User: The target is a phosphotransferase from Pseudomonadota, possibly just one domain: MNTQTIPFSGLTPDTILAAVDSVGLLSDGRLLALNSYENRVYQVGIENAAPIIVKFYRPERWSDAAILEEHAFLAELADSELPITPALSFDGHTLFYCAGFRFALFPKQKWTRTRNSRLRNL

The starting design is a 70-residue minibinder: MSRLRPGDVVVAENPRGVRVVVAVKVTPEAIHYEVATESGDYFGTAEVTREEFERALRWLREQGYIPPEQ

Predicted starting complex, target first:
Amino acid sequence: MNTQTIPFSGLTPDTILAAVDSVGLLSDGRLLALNSYENRVYQVGIENAAPIIVKFYRPERWSDAAILEEHAFLAELADSELPITPALSFDGHTLFYCAGFRFALFPKQKWTRTRNSRLRNL
Amino acid sequence: MSRLRPGDVVVAENPRGVRVVVAVKVTPEAIHYEVATESGDYFGTAEVTREEFERALRWLREQGYIPPEQ
Repeated sequence: MNTQTIPFSGLTPDTILAAVDSVGLLSDGRLLALNSYENRVYQVGIENAAPIIVKFYRPERWSDAAILEEHAFLAELADSELPITPALSFDGHTLFYCAGFRFALFPKQKWTRTRNSRLRNL
Repeated sequence: MSRLRPGDVVVAENPRGVRVVVAVKVTPEAIHYEVATESGDYFGTAEVTREEFERALRWLREQGYIPPEQ
């Protein structure tokens, strides 16, 4: 078994659904891959509820602390009039692990991906 | 009060150096904007009135997350 150099090797549909279920949601098997430059992002159907967005972070690209600082700032900005949707919290946490992959969940509404995901101070 | 123009970018930064970037497109009908973080791929998009966006900018300035106007 030699897939050690491929960042998202093993991130199968079953693993994606299992990750969503692991936080206490009931996925319904609907899965739509969304474009992402460095990460893997999916819309996942939820039984008797709106779909959610799951984002799997590229391995070793960002520390857990860096991801959590970003989640915290987004949550703070969600109190502003900007249409920012923060990461969903489950049992007080916003960053989760399943099958060796790190992930976070977001509401479907207002989630988009641009063609150019690299934004800079211009 | 400065005026928003096509292509304006607003960068909000907290004291820990975390940055959120807002790209702004202004049309005669509305302001559209997109939001991104440094981890990439998280964008909110919205159509808002000028008054709503100006209130959001004022709030960001009050927190010190963006520089003062001018």

Where do they meet?

Advisor: The binder's strands and helix cover a hydrophobic patch formed by target F73, L77, L82, P83 and I84. Beside it, binder loop residues 37 to 41 hydrogen bond with target N39, K55 and E70. All structures and binding effects here come from computation, not experiment.

User: Binder R16, in a loop, forms a salt bridge with target E69. Is R to N at position 16 bad news for binding?

Advisor: Neither good nor bad, by prediction, so the starting design remains the template, the best so far on which each mutation is made. The binder shifts and asparagine only grazes E69, suggesting that the bridge is dispensable.

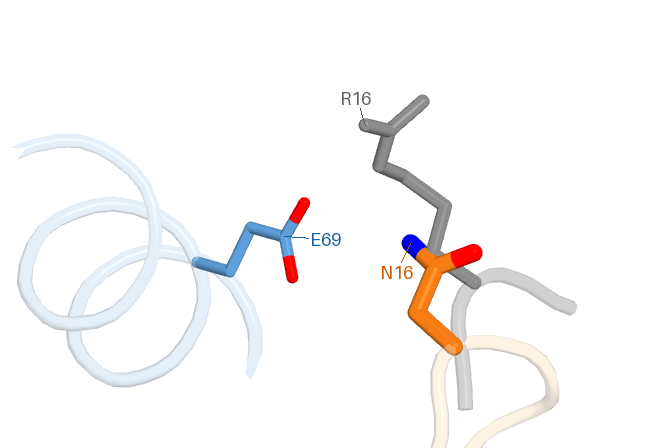
R to N at position 16 near target E69, with the old side chain gray, the new one orange and target residues blue. Each close-up shows one of several predicted models, with close polar atoms joined by dashes; the text counts only contacts that most of the models share.

User: Binder T37 hydrogen bonds to target E70 and rests against it and L74. Does the binder bind better with T to D at position 37?

Advisor: No, predicted binding is about the same, and the template stays. In a shifted pose, aspartate forms a salt bridge with target K55 but sits near the negative E70, so attraction and repulsion may cancel.

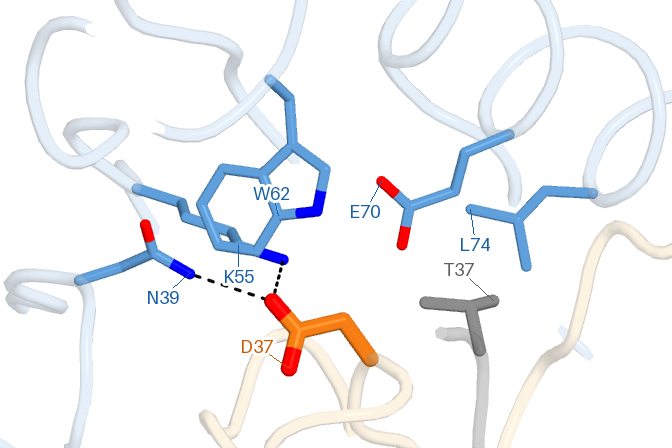
T to D at position 37, with target N39, K55, W62, E70 and L74.

User: Binder E13, on the first strand, just brushes target F73. What does E to D at position 13 do to the strength of the complex?

Advisor: It is predicted to weaken it. No reliable binding arrangement emerges, so contacts cannot tell us why.

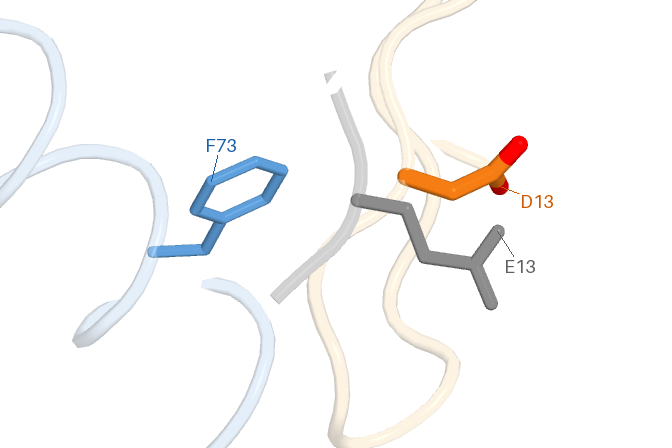
E to D at position 13, beside target F73.

User: Binder S39 hydrogen bonds to target K55 and E70, bonds through its backbone to N39 and E70, and touches W62. Does S to E at position 39 outperform the template?

Advisor: No, it is expected to underperform, and its placement is uncertain. A longer, negative side chain plausibly fits poorly beside target E70.

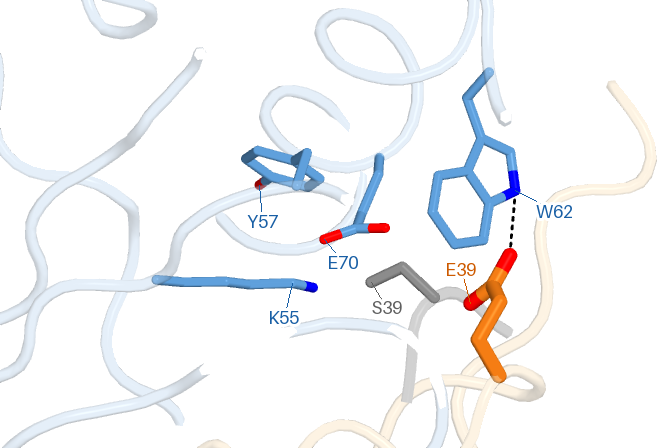
S to E at position 39, with target K55, Y57, W62 and E70.

User: Back at binder E13, with its faint contact to target F73, what happens to affinity with E to V at position 13?

Advisor: Predicted affinity falls, again without a dependable pose. Both an acidic and a hydrophobic replacement lose, so glutamate may support the binder's own structure.

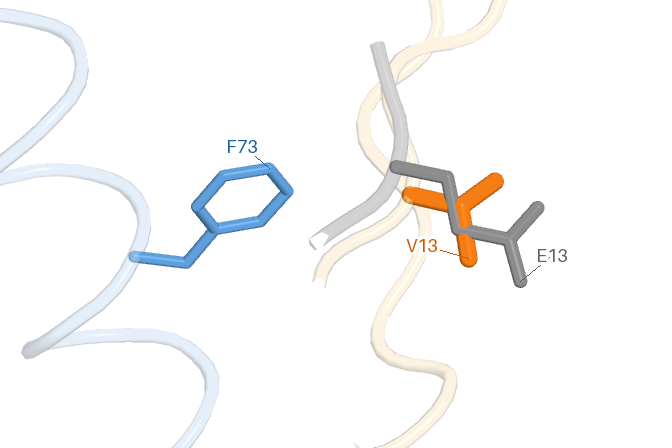
E to V at position 13, beside target F73.

User: Binder G44, on the fourth strand, hardly reaches target K110. Would G to S at position 44 make the binder better?

Advisor: Probably, yes: predicted binding improves, and this becomes the template. Serine hydrogen bonds to target T85, including its backbone, and to Q109. The pose shifts, and binder D41 trades its bond to target S36 for bonds to the backbone of target E38 and N39. The new hydroxyl likely anchors the strand.

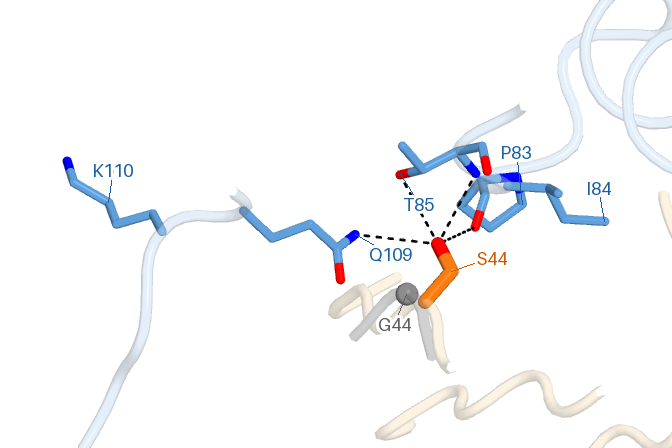
G to S at position 44, with target P83, I84, T85, Q109 and K110.

User: Binder Y65, in a loop, lies against target F73, E76 and L77 and hydrogen bonds to E76. Is Y to K at position 65 bad news?

Advisor: Yes, very bad news for predicted binding. The binder moves, and lysine touches only E76. Losing the aromatic ring over the target helix is the likely cost.

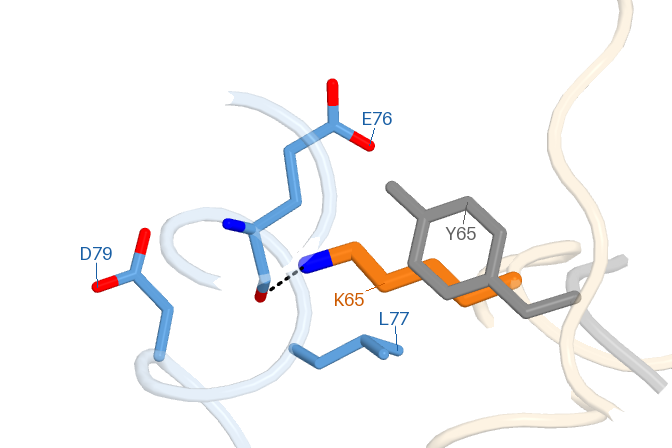
Y to K at position 65, with the old binder overlaid on the new pose beside target E76, L77 and D79.

User: Binder L60, in the helix, contacts target L82. Is binding better with L to V at position 60?

Advisor: No, it is predicted to be worse. Valine still reaches L82, but the pose shifts and binder T45 loses a backbone hydrogen bond to target Q109. Valine's shorter reach and lower helix preference may contribute.

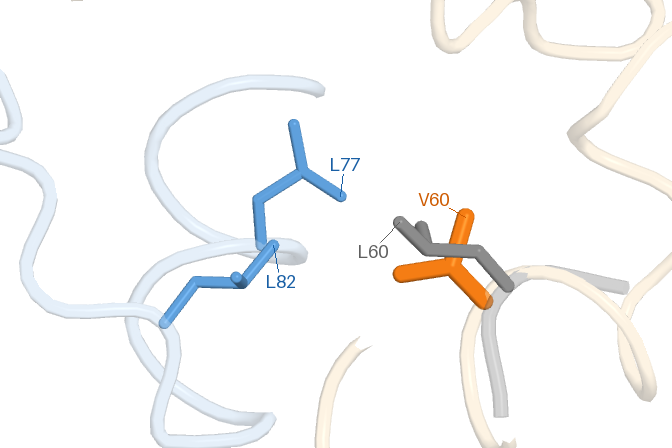
L to V at position 60, with target L77 and L82.

User: Binder V22, on the second strand, has no consistent target contact. What does V to I at position 22 do to the complex?

Advisor: It strengthens it in the prediction, and joins S44 in the template. Isoleucine only skims target L82, but binder Y33 and F53 now contact that leucine, while binder L60 lets go. The extra methylene may act indirectly by adjusting its neighbours' packing.

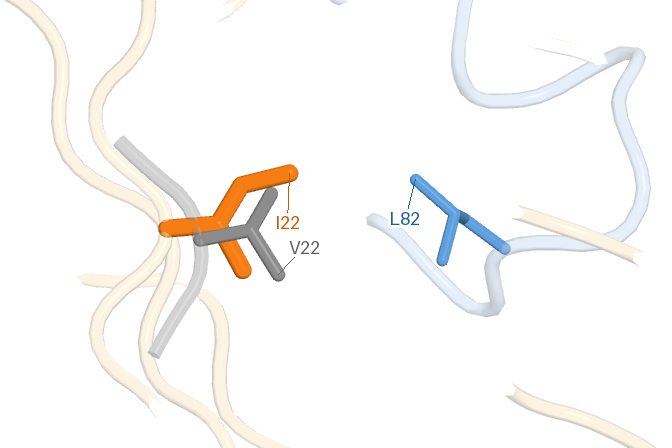
V to I at position 22, beside target L82.

User: In this template, binder Y65 touches target F73 and E76, hydrogen bonding to the latter. Does a design with Y to K at position 65 outperform it?

Advisor: No, its computed binding is far worse. Lysine touches F73 and forms a salt bridge with E76, yet apparently even a matching charge cannot replace tyrosine's broad ring.

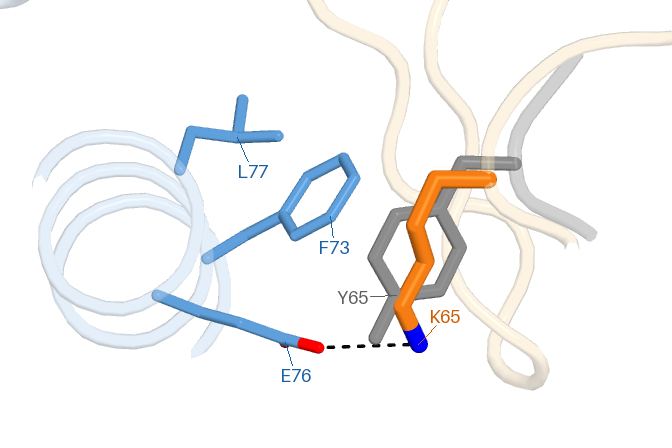
Y to K at position 65, with target F73, E76 and L77.

User: Binder V20, on the second strand, sits against target F73 and L77. What happens to affinity with V to M at position 20?

Advisor: Modelled affinity falls. Methionine keeps both contacts and adds target L74, so the contacts do not explain the loss. Perhaps a rigid, beta-branched residue suits this strand better than a flexible one.

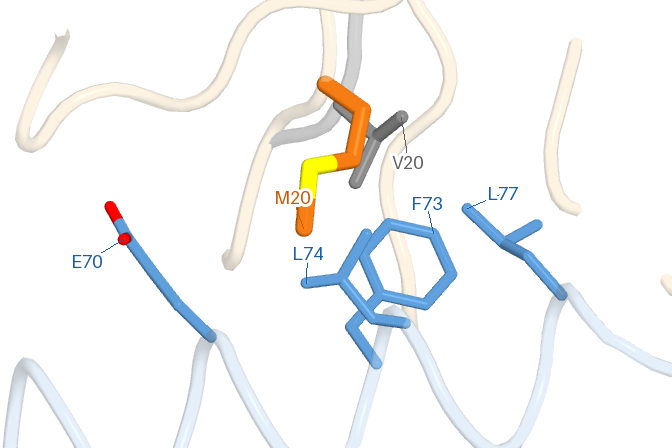
V to M at position 20, with target E70, F73, L74 and L77.

User: Binder E38, in the loop, lightly touches target W62 and E70. Would E to L at position 38 improve the binder?

Advisor: Probably not; the prediction looks worse. Leucine makes the same marginal contacts, while the pose shifts and binder Y33 and F53 leave target L82. A hydrophobic side chain seems to find little to bury here.

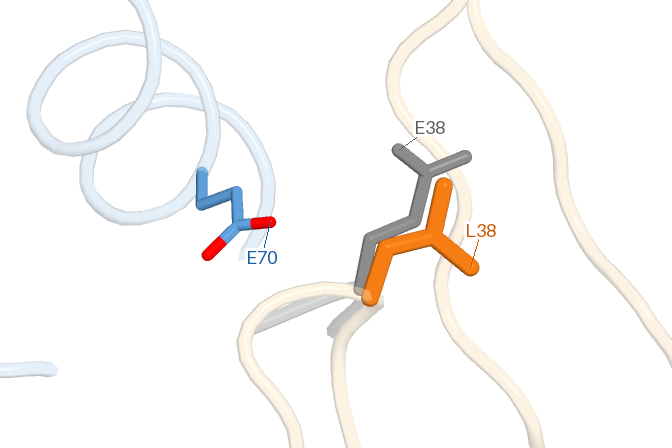
E to L at position 38, beside target E70.

User: Binder E47, on the fourth strand, makes no lasting target contact. Is E to L at position 47 bad news?

Advisor: Yes, predicted binding weakens. Leucine merely grazes target W111. Binder Y33 and F53 again lose target L82, though other contacts form, leaving the cause unclear.

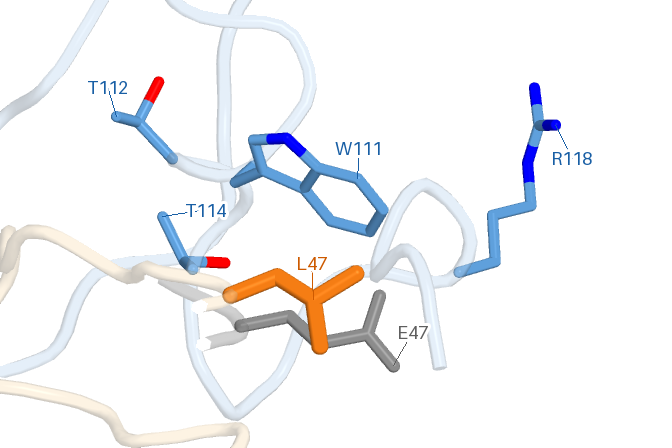
E to L at position 47, with target W111, T112, T114 and R118.

User: Binder T37 still hydrogen bonds to target E70 and nestles against it and L74. Does the binder do better with T to N at position 37?

Advisor: No, far worse, by prediction. Asparagine keeps the hydrogen bond but loses the packing. As the pose shifts, binder S39 loses its bonds to target N39 and K55, and binder D41 pairs with K55. Disturbing this loop network probably accounts for the drop.

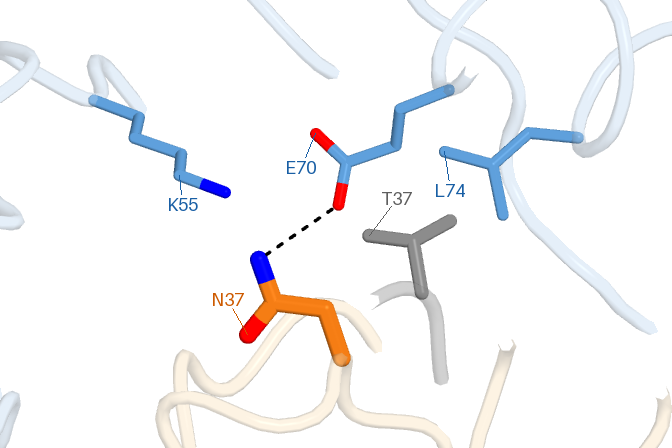
T to N at position 37, with target K55, E70 and L74.

User: For that same threonine against target E70 and L74, what does T to H at position 37 do to the complex?

Advisor: It greatly weakens the modelled complex. Histidine contacts target E70, L74 and F106 but lacks the hydrogen bond, and binder G40 loses its backbone bond to target K55. The ring may crowd the loop. Of the replacements here, only aspartate breaks even, perhaps because its own salt bridge compensates.

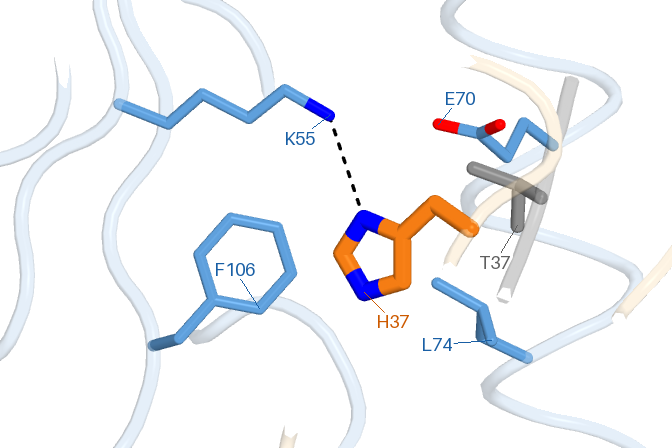
T to H at position 37, with target K55, E70, L74 and F106.

User: Binder Y33, on the third strand, leans on target L82 and P83. Does Y to F at position 33 outperform the template?

Advisor: Yes, it is predicted to, and the mutation is kept. Phenylalanine settles on target P83 and I84. In the shifted pose, binder T45 makes a backbone-to-backbone hydrogen bond with target W111, and binder E47 forms a salt bridge with target K110, though some hydrophobic contacts elsewhere disappear. Removing the hydroxyl may suit the nonpolar patch and let the fourth strand engage.

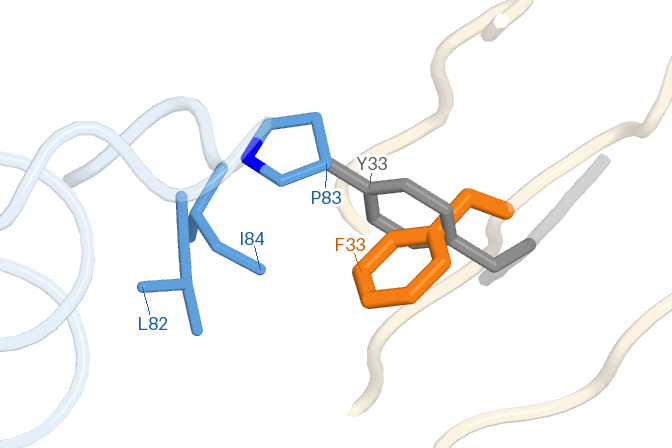
Y to F at position 33, with target L82, P83 and I84.

User: Which design is best overall?

Advisor: The one combining G to S at position 44, V to I at position 22 and Y to F at position 33. It is predicted to bind far better than the start, with a confidently modelled interface.

Its sequence is: MSRLRPGDVVVAENPRGVRVVIAVKVTPEAIHFEVATESGDYFSTAEVTREEFERALRWLREQGYIPPEQ

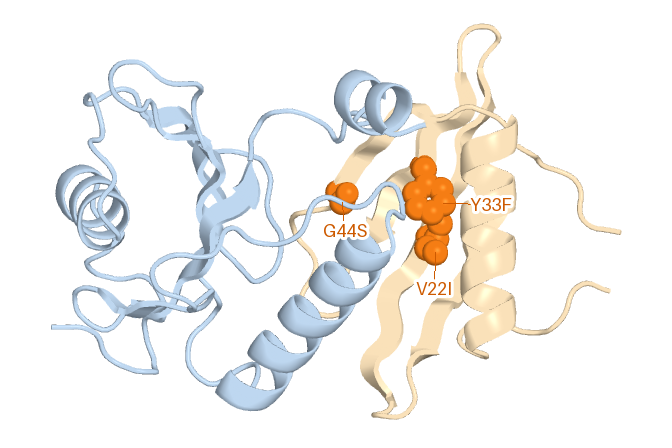
The final complex, with the target pale blue, the binder pale orange and the side chains changed from the start as orange spheres.

User: What does this target want from a binder?

Advisor: The predictions favor hydrophobic cover beside a precisely fitted polar loop. Binder V18, V20 and the aromatic Y65 cover target F73, binder F33 and V35 meet target I84, and binder W59 and L60 meet target L82. Isoleucine at binder position 22 seems to help indirectly.

On the polar side, they favor small residues: binder T37, S39 and G40 for hydrogen bonds around target K55 and E70, and binder S44 for the backbone of target T85.

In the binder, they argue most strongly against lysine at 65 and asparagine or histidine at 37. They also disfavor glutamate at 39, methionine at 20, valine at 60, leucine at 38 or 47, and aspartate or valine at 13, even though some of those positions scarcely meet the target.